# Side-chain edits in a minibinder against a DUF3575 protein

A loop tryptophan, set between a proline and a glutamate, was the most distinctive residue of the site on the target, a DUF3575 domain-containing protein from Bacteroidia. The site also included a short helix bearing an aspartate and several largely hydrophobic strands. The binder had 69 residues and approached this surface with two helices. All structures and binding outcomes described here were computed, not measured.

Target sequence: MVAIVLLCTFSGTYAQVAGVKTNLIVDATTTMNVGLEIATAPKNTLDLYVNWNPWEPGGGRLIKHLLIQPEYRFWFCEKFAGSFLGVHLHGGLFNMAGVKLPFNMYPGLRDNRYEGEFIGGGVSYGYQWVLSKSWNLEANVGAGYAYINYDKYQCGNCGKRLEKDRDKHYFGPTKAALSIVYVF

Starting binder: QRHEKLEKLLEMLIKFHAFQFKFFAFMAKKKKNGKDDDEEEKKMEKEMEKLRKEFIETLLEFLEEIIEE

Predicted starting complex, target first:
Amino acid sequence: MVAIVLLCTFSGTYAQVAGVKTNLIVDATTTMNVGLEIATAPKNTLDLYVNWNPWEPGGGRLIKHLLIQPEYRFWFCEKFAGSFLGVHLHGGLFNMAGVKLPFNMYPGLRDNRYEGEFIGGGVSYGYQWVLSKSWNLEANVGAGYAYINYDKYQCGNCGKRLEKDRDKHYFGPTKAALSIVYVF
Amino acid sequence: QRHEKLEKLLEMLIKFHAFQFKFFAFMAKKKKNGKDDDEEEKKMEKEMEKLRKEFIETLLEFLEEIIEE
Repeated sequence: MVAIVLLCTFSGTYAQVAGVKTNLIVDATTTMNVGLEIATAPKNTLDLYVNWNPWEPGGGRLIKHLLIQPEYRFWFCEKFAGSFLGVHLHGGLFNMAGVKLPFNMYPGLRDNRYEGEFIGGGVSYGYQWVLSKSWNLEANVGAGYAYINYDKYQCGNCGKRLEKDRDKHYFGPTKAALSIVYVF
Repeated sequence: QRHEKLEKLLEMLIKFHAFQFKFFAFMAKKKKNGKDDDEEEKKMEKEMEKLRKEFIETLLEFLEEIIEE
């Protein structure tokens, strides 16, 4: 508690209005991503985040996806420093096949192709560390809801449609970010 | 300067993203031309994986310094 108050009172002279970021975790998955965060008030920002991967490696493997995730943030002390809470919307498209996930999660992705779309929203908690005059490190985790509609195919390029117009309601983690932010 | 690890991370990010754009441009040209360039694609996939591993190593070194401060 005292340490949080000291951090808030110490940091207060940067006249920063925007930040450009990339999620280092997403970068490690070879997925292109970029975010633009814009100050809307002394303690509020709007974060506009997109990631996409257009890659179709051969052999019936697909890892294509697109995610758009706007988030409105409420900072505890001041923008671009310390803790914040966020409320986000997300939506996107996917076409994935031949993907093995850790802990044998969603084993159907290994054997089948799933093509579809999703939309939803959630809430998040995050923290930005001020590293220098222009660079911050952000950690941000969130959970929420997604409505997913998909078709299931036998394989990436050769299968017939096994399931059509299937609905799934997802509740759980919706955001995990460790981002480097250039603030100007 | 005490932020050498940050500079290394930023340099590795630029290098990694630059190669990603090169690879995606190659894949787009391959589709348009209809050429069978599987050998070149395999070479680029190997380089991508090499750069990815280097990026992860650089990221972990950076994070270790941040945690230790």

Each candidate was made from the best design so far, called the reference, and compared with it.

## The strands and the region around Asp27

The first candidate was L59M/I66F, in helix 2. Binder Leu59 lay against target Leu24, while Ile66 only grazed target Leu131 and Leu137. The modelled interaction got stronger, and this became the reference. Met59 kept the Leu24 contact, and Phe66 rested on target Trp129, Leu131 and Leu137. The larger ring probably covered hydrophobic surface beyond the reach of isoleucine, although neither edit was tested alone.

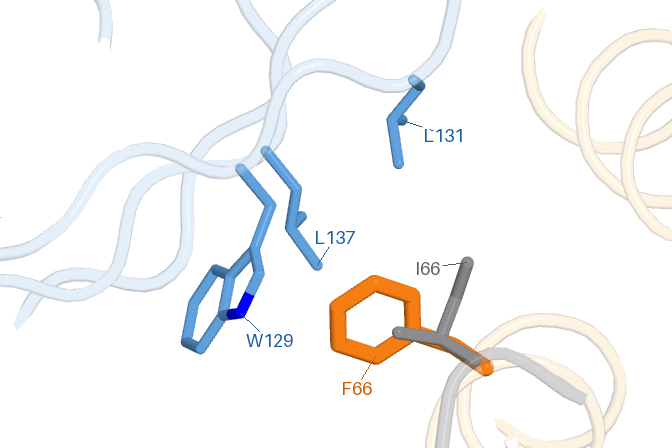
I66F beside target Trp129, Leu131 and Leu137, with the old side chain gray, the new one orange and target residues blue, as in all close-ups. The close-ups each come from a single predicted structure, whose polar contacts are dashed; the text goes by what most predictions agree on, which may be fewer bonds.

L9M/H17L altered helix 1, where Leu9 brushed target Leu24 and Ile180, and His17 touched target Thr22 and hydrogen-bonded to Asp27. This candidate was predicted to bind more weakly. Met9 settled against Leu24, but Leu17 hardly reached Asp27. Leucine cannot hydrogen-bond to a carboxylate, so the lost polar contact may have outweighed the added packing.

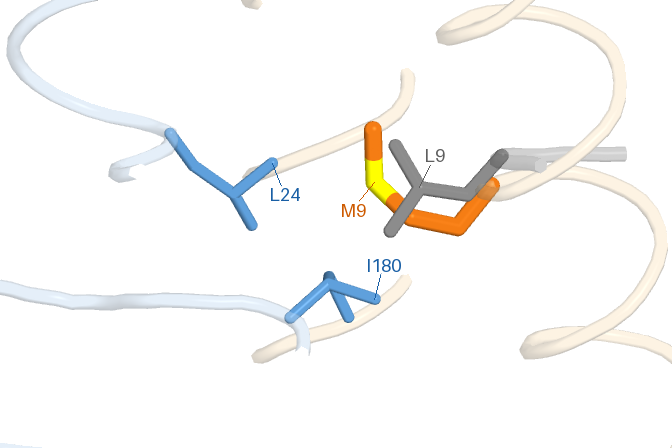
L9M with target Leu24 and Ile180.

## Helix 1 and the Trp55 loop

In F24Y/K32A, the binder's Phe24 had contacted target Met32, Pro54 and Trp55, whereas Lys32 had no stable partner. The pair was predicted to be neutral, and the reference stood. Tyr24 preserved the ring contacts and added hydrogen bonds to target Asn53 and the Thr30 backbone. Such bonds may do little more than repay the cost of taking a hydroxyl out of water.

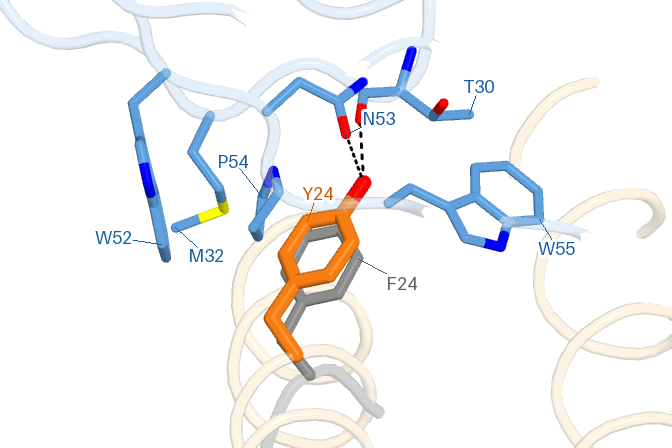
F24Y with target Thr30, Met32, Trp52, Asn53, Pro54 and Trp55.

F24Q/F55G replaced the same ring together with binder Phe55, which sat in helix 2 against target Leu24, Asp27 and Ala28. Predicted binding was much weaker. No reliable pose emerged, so new contacts could not be assigned. Removing two large hydrophobic side chains probably stripped the interface, and glycine may also have destabilized the helix.

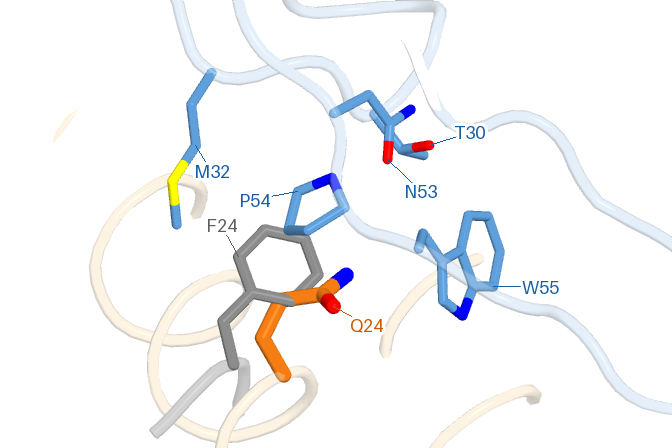
F24Q with target Thr30, Met32, Asn53, Pro54 and Trp55.

The next candidate, L13K/F24L, changed binder Leu13, which touched target Thr22 and Leu24, and again the ring at the Trp55 loop. It was computed to be unfavorable. Lys13 gained a hydrogen bond to Thr22 and a salt bridge to target Asp27 but left Leu24, and the binder's new Leu24 retained only target Pro54. The polar gains apparently failed to make up for lost hydrophobic contact at one or both positions.

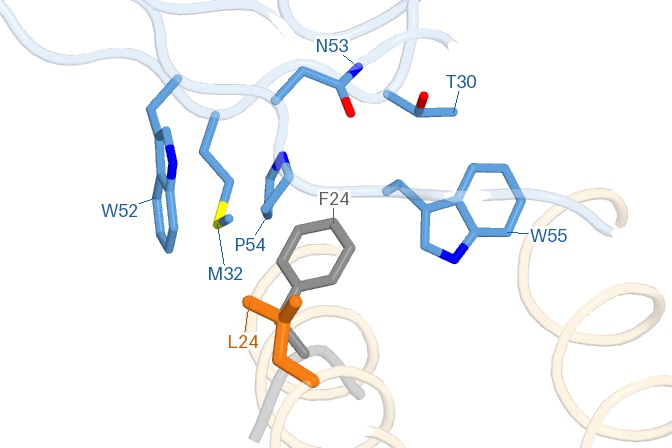
F24L with target Thr30, Met32, Trp52, Asn53, Pro54 and Trp55.

L13N/F21Y revisited binder Leu13 along with Phe21, then in contact with target Met32. The modelled interaction got weaker. Asn13 hydrogen-bonded to target Asp27 but gave up the packing against Thr22 and Leu24, while Tyr21 had no lasting contact. Taken with the lysine variant, this suggested that position 13 was better used for hydrophobic packing than for pairing with Asp27.

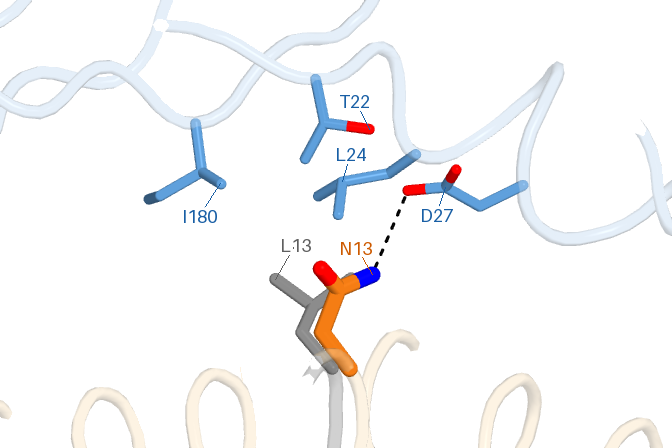
L13N with target Thr22, Leu24, Asp27 and Ile180.

## Both helices around Thr30 and Trp55

E45Y/E49Y exchanged two glutamates in helix 2. Glu45 skimmed target Trp55, and Glu49 made no consistent contact. The candidate was predicted to bind more tightly and became the reference. Tyr45 lay against target Trp55, Glu56 and Pro57 and hydrogen-bonded to the Glu56 backbone, while Tyr49 met target Thr30. Binder Gln20 gained a hydrogen bond to the Thr30 backbone, though the salt bridge from binder Lys31 to Glu56 disappeared. Aromatic rings plausibly suited the flat tryptophan and proline surfaces better than carboxylates did, especially beside an acidic residue.

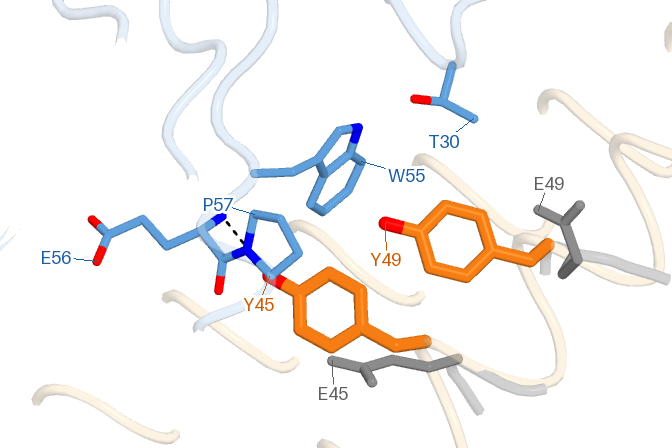
E45Y/E49Y with target Thr30, Trp55, Glu56 and Pro57.

Q20N/I56L made two conservative substitutions. Besides its backbone bond to target Thr30, binder Gln20 touched Met32 and Trp55, and binder Ile56 touched target Ala28. The pair was predicted to be strongly deleterious. Leu56 still met Ala28, but Asn20 kept only Met32, and the hydrogen bond from binder Arg52 to the Ala28 backbone was lost. Asparagine, one methylene shorter than glutamine, probably could not reach Thr30, although the altered branching at position 56 may have contributed.

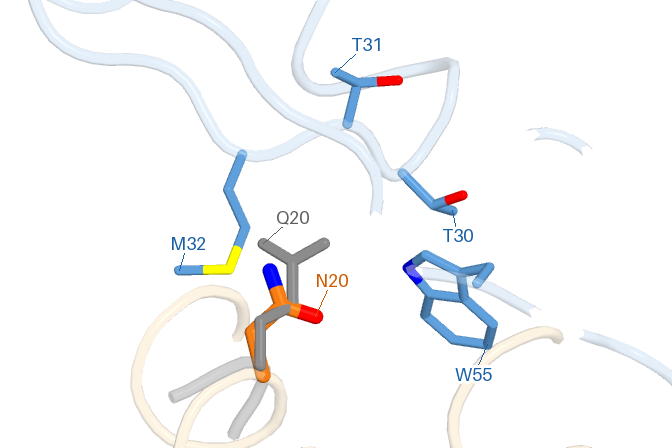
Q20N with target Thr30, Thr31, Met32 and Trp55.

F21I/F23L removed two rings from helix 1. Phe21 by then had no regular target contact, and Phe23 leaned on target Trp55. Predicted binding was stronger, so both edits were carried forward in a new reference. Leu23 still touched Trp55, Ile21 remained unengaged, and binder Tyr49 now reached target Pro57, while binder Phe24 lost Met32. These small shifts did not clearly explain the gain.

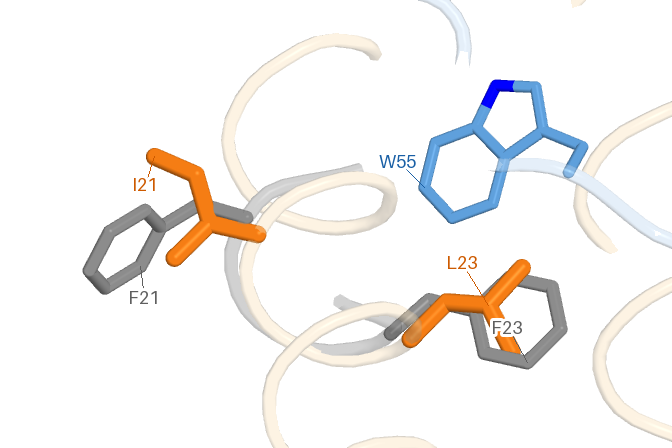
F21I/F23L with target Trp55.

F16L/Y45S reduced the size of binder Phe16, which contacted target Thr30, and of Tyr45, which spanned target Trp55 to Pro57. The modelled interaction became far weaker. Leu16 turned to target Asp27, and Ser45 touched Trp55 and hydrogen-bonded to the Pro57 backbone. Binder Gln20 and Phe24 both lost Trp55, and binder Lys31 came close to the like-charged target Lys64. Serine offered a hydroxyl without a ring, which may have left the loop poorly supported.

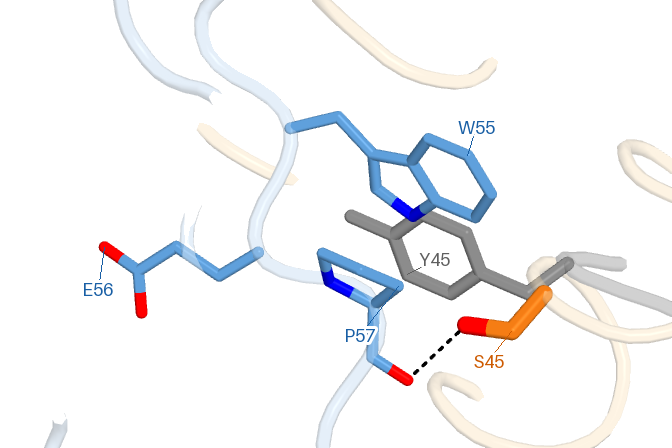
Y45S with target Trp55, Glu56 and Pro57.

## Positions in and around the central contacts

K42A/L60M involved two helix 2 residues that had no persistent target contact. Predicted binding was essentially unchanged, and the edits were not retained. Neither new side chain engaged the target, which probably accounted for the lack of effect.

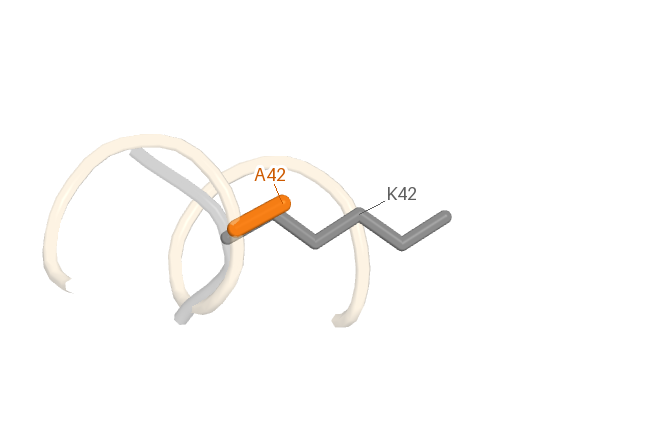
K42A, with no target residue near enough to be drawn.

M27L/K42A repeated the alanine edit and changed binder Met27, a neighbor of target Trp55. This candidate was also computed to be neutral. Leu27 maintained the contact, suggesting that either aliphatic side chain could border the tryptophan.

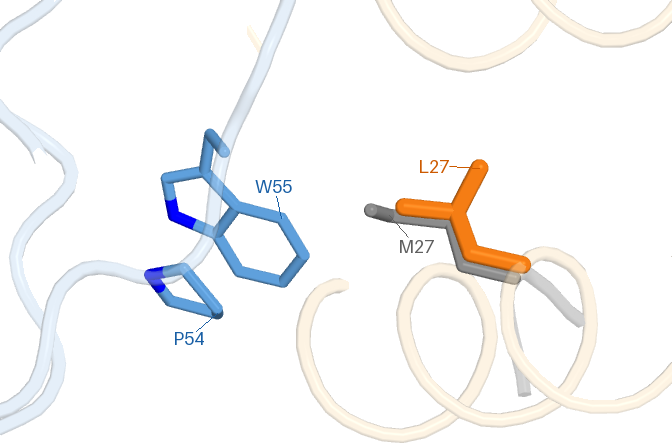
M27L with target Pro54 and Trp55.

In K50R/E64I, neither original helix 2 residue was in steady contact with the target. The modelled interaction stayed about the same. Arg50 and Ile64 likewise found no partner, so the added hydrophobic surface presumably had nothing on the target to cover.

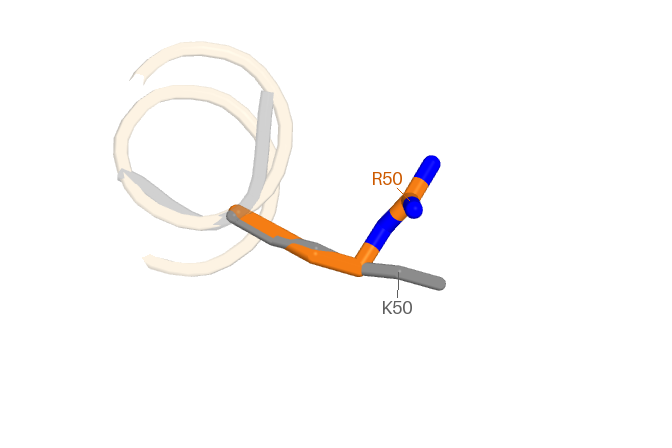
K50R, with no target residue within drawing range.

F16L/A25I again took binder Phe16 off target Thr30, this time with an edit at the noncontacting Ala25. The combination was predicted to be neutral, leaving the reference in place. Leu16 only grazed target Asp27, and Ile25 made no stable contact. Since F16L was tolerated here, Y45S was the likelier cause of the large loss with F16L/Y45S.

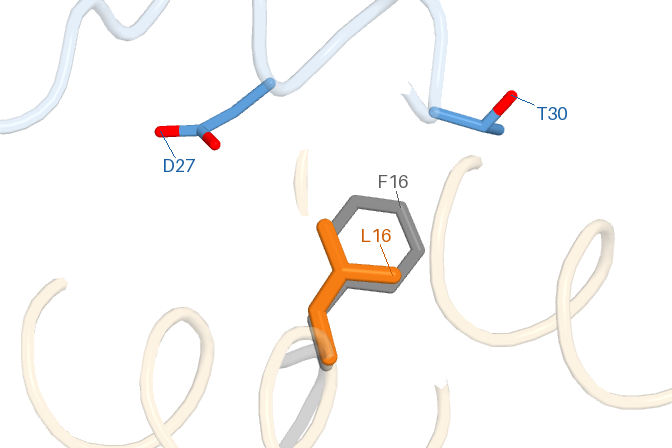
F16L with target Asp27 and Thr30.

## The short target helix and the adjoining strands

R52W/M59Y placed two aromatics in helix 2. Binder Arg52 had hydrogen-bonded to the target Ala28 backbone and lain along Ala28 and Thr30, and Met59 had touched target Leu24. The candidate was predicted to bind far more weakly. Trp52 kept the backbone bond and the Thr30 contact, and Tyr59 reached target Leu178 as well as Leu24. However, binder Phe16, Met48 and Tyr49 all lost Thr30, suggesting that one or both rigid rings disturbed the surrounding fit.

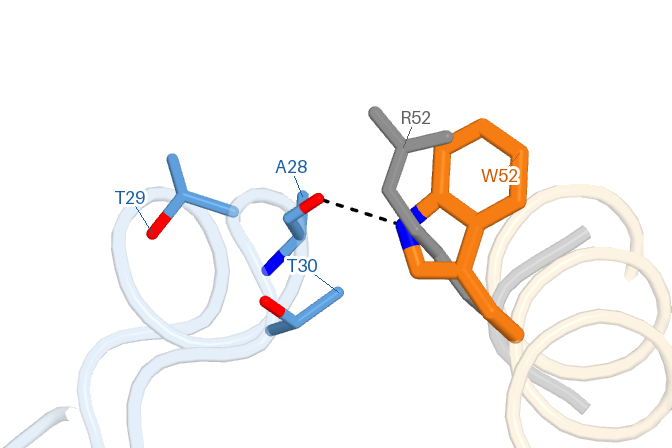
R52W with target Ala28, Thr29 and Thr30.

L9P/L10E changed the early part of helix 1, where Leu9 lightly touched target Leu24 and Leu10 rested on target Trp135. It was computed to be highly unfavorable. In a shifted pose, Pro9 had no steady contact and Glu10 remained against Trp135, while binder Leu6 lost target Ile180 and binder Leu13 lost Leu24. Proline probably distorted the helix, and a carboxylate was likely a poor partner for the hydrophobic strand.

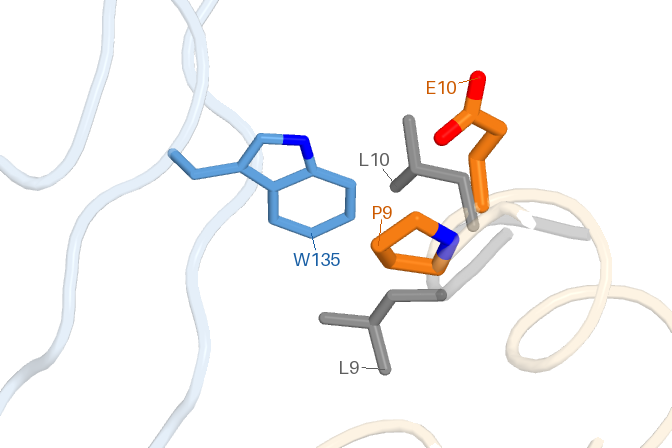
L9P/L10E with target Trp135, the old binder laid onto the new pose.

L13I/F16Y altered the binder leucine against target Thr22 and Leu24 and the phenylalanine against target Thr30. Predicted binding showed little change, and the reference was kept. Ile13 preserved both contacts, while Tyr16 moved to target Asp27 and hydrogen-bonded to its backbone. Unlike lysine or asparagine, isoleucine retained the hydrophobic character that position 13 appeared to need.

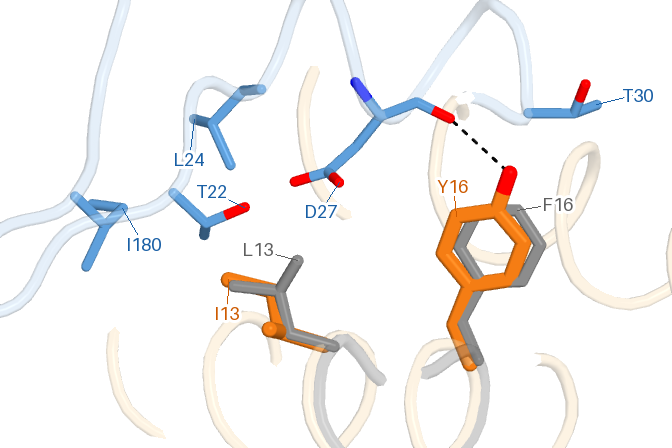
L13I/F16Y with target Thr22, Leu24, Asp27, Thr30 and Ile180.

M59I/F62W edited binder Met59, against target Leu24, and Phe62, against target Leu131 and Leu137. The pair was predicted to be deleterious. Trp62 kept both contacts, but Ile59 scarcely met Leu24, and binder Leu6 and Leu13 lost target Leu131 and Leu24, respectively. The shorter, β-branched isoleucine may have underfilled its space, or the larger tryptophan may have displaced helix 1.

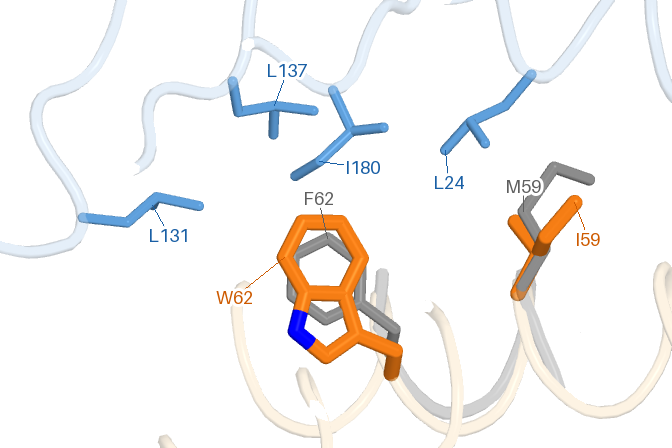
M59I/F62W with target Leu24, Leu131, Leu137 and Ile180.

## The whole interface

The best design carried F21I/F23L/E45Y/E49Y/L59M/I66F. It was predicted to bind much more tightly than the starting binder, with a confidently modelled interface.

Final binder: QRHEKLEKLLEMLIKFHAFQIKLFAFMAKKKKNGKDDDEEEKKMYKEMYKLRKEFIETMLEFLEEFIEE

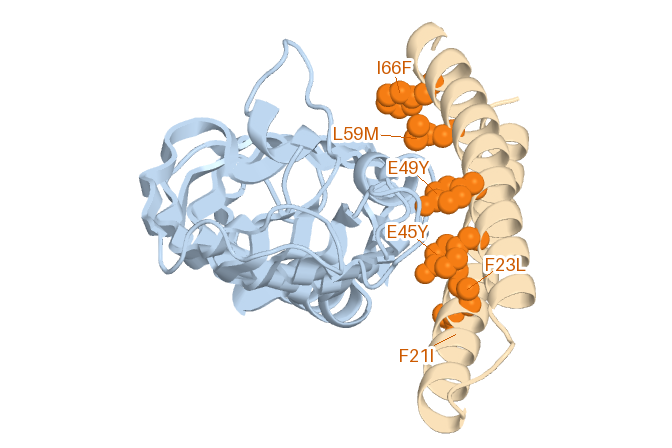
The final complex, with the target pale blue, the binder pale orange and side chains that differ from the start as orange spheres.

The predictions favored broad hydrophobic coverage with a few well-placed hydrogen bonds. At the target's Trp55 loop, they favored aromatics at binder positions 24 and 45, with aliphatic side chains sufficient at 23 and 27, and Tyr49 linking target Pro57 to Thr30. Around the short target helix, the preferred binder had leucine or isoleucine at 13, along with Phe55, Ile56 and Met59. Its His17, Gln20 and Arg52 hydrogen-bonded to target Asp27, the Thr30 backbone and the Ala28 backbone, respectively. Binder Leu6, Leu10, Phe62, Leu63 and Phe66 covered the hydrophobic surface formed by the target's strands and Leu131.

Although edits were always tested in pairs, the predictions argued against polar residues at binder positions 10 and 13, removing the rings at 24, 45 or 55, and shortening Gln20. They also disfavored leucine at 17, bulky aromatics at 52 and 59 together, and proline or glycine within the contacting helices. Extra hydrogen bonds brought no predicted gain when they came at the expense of packing.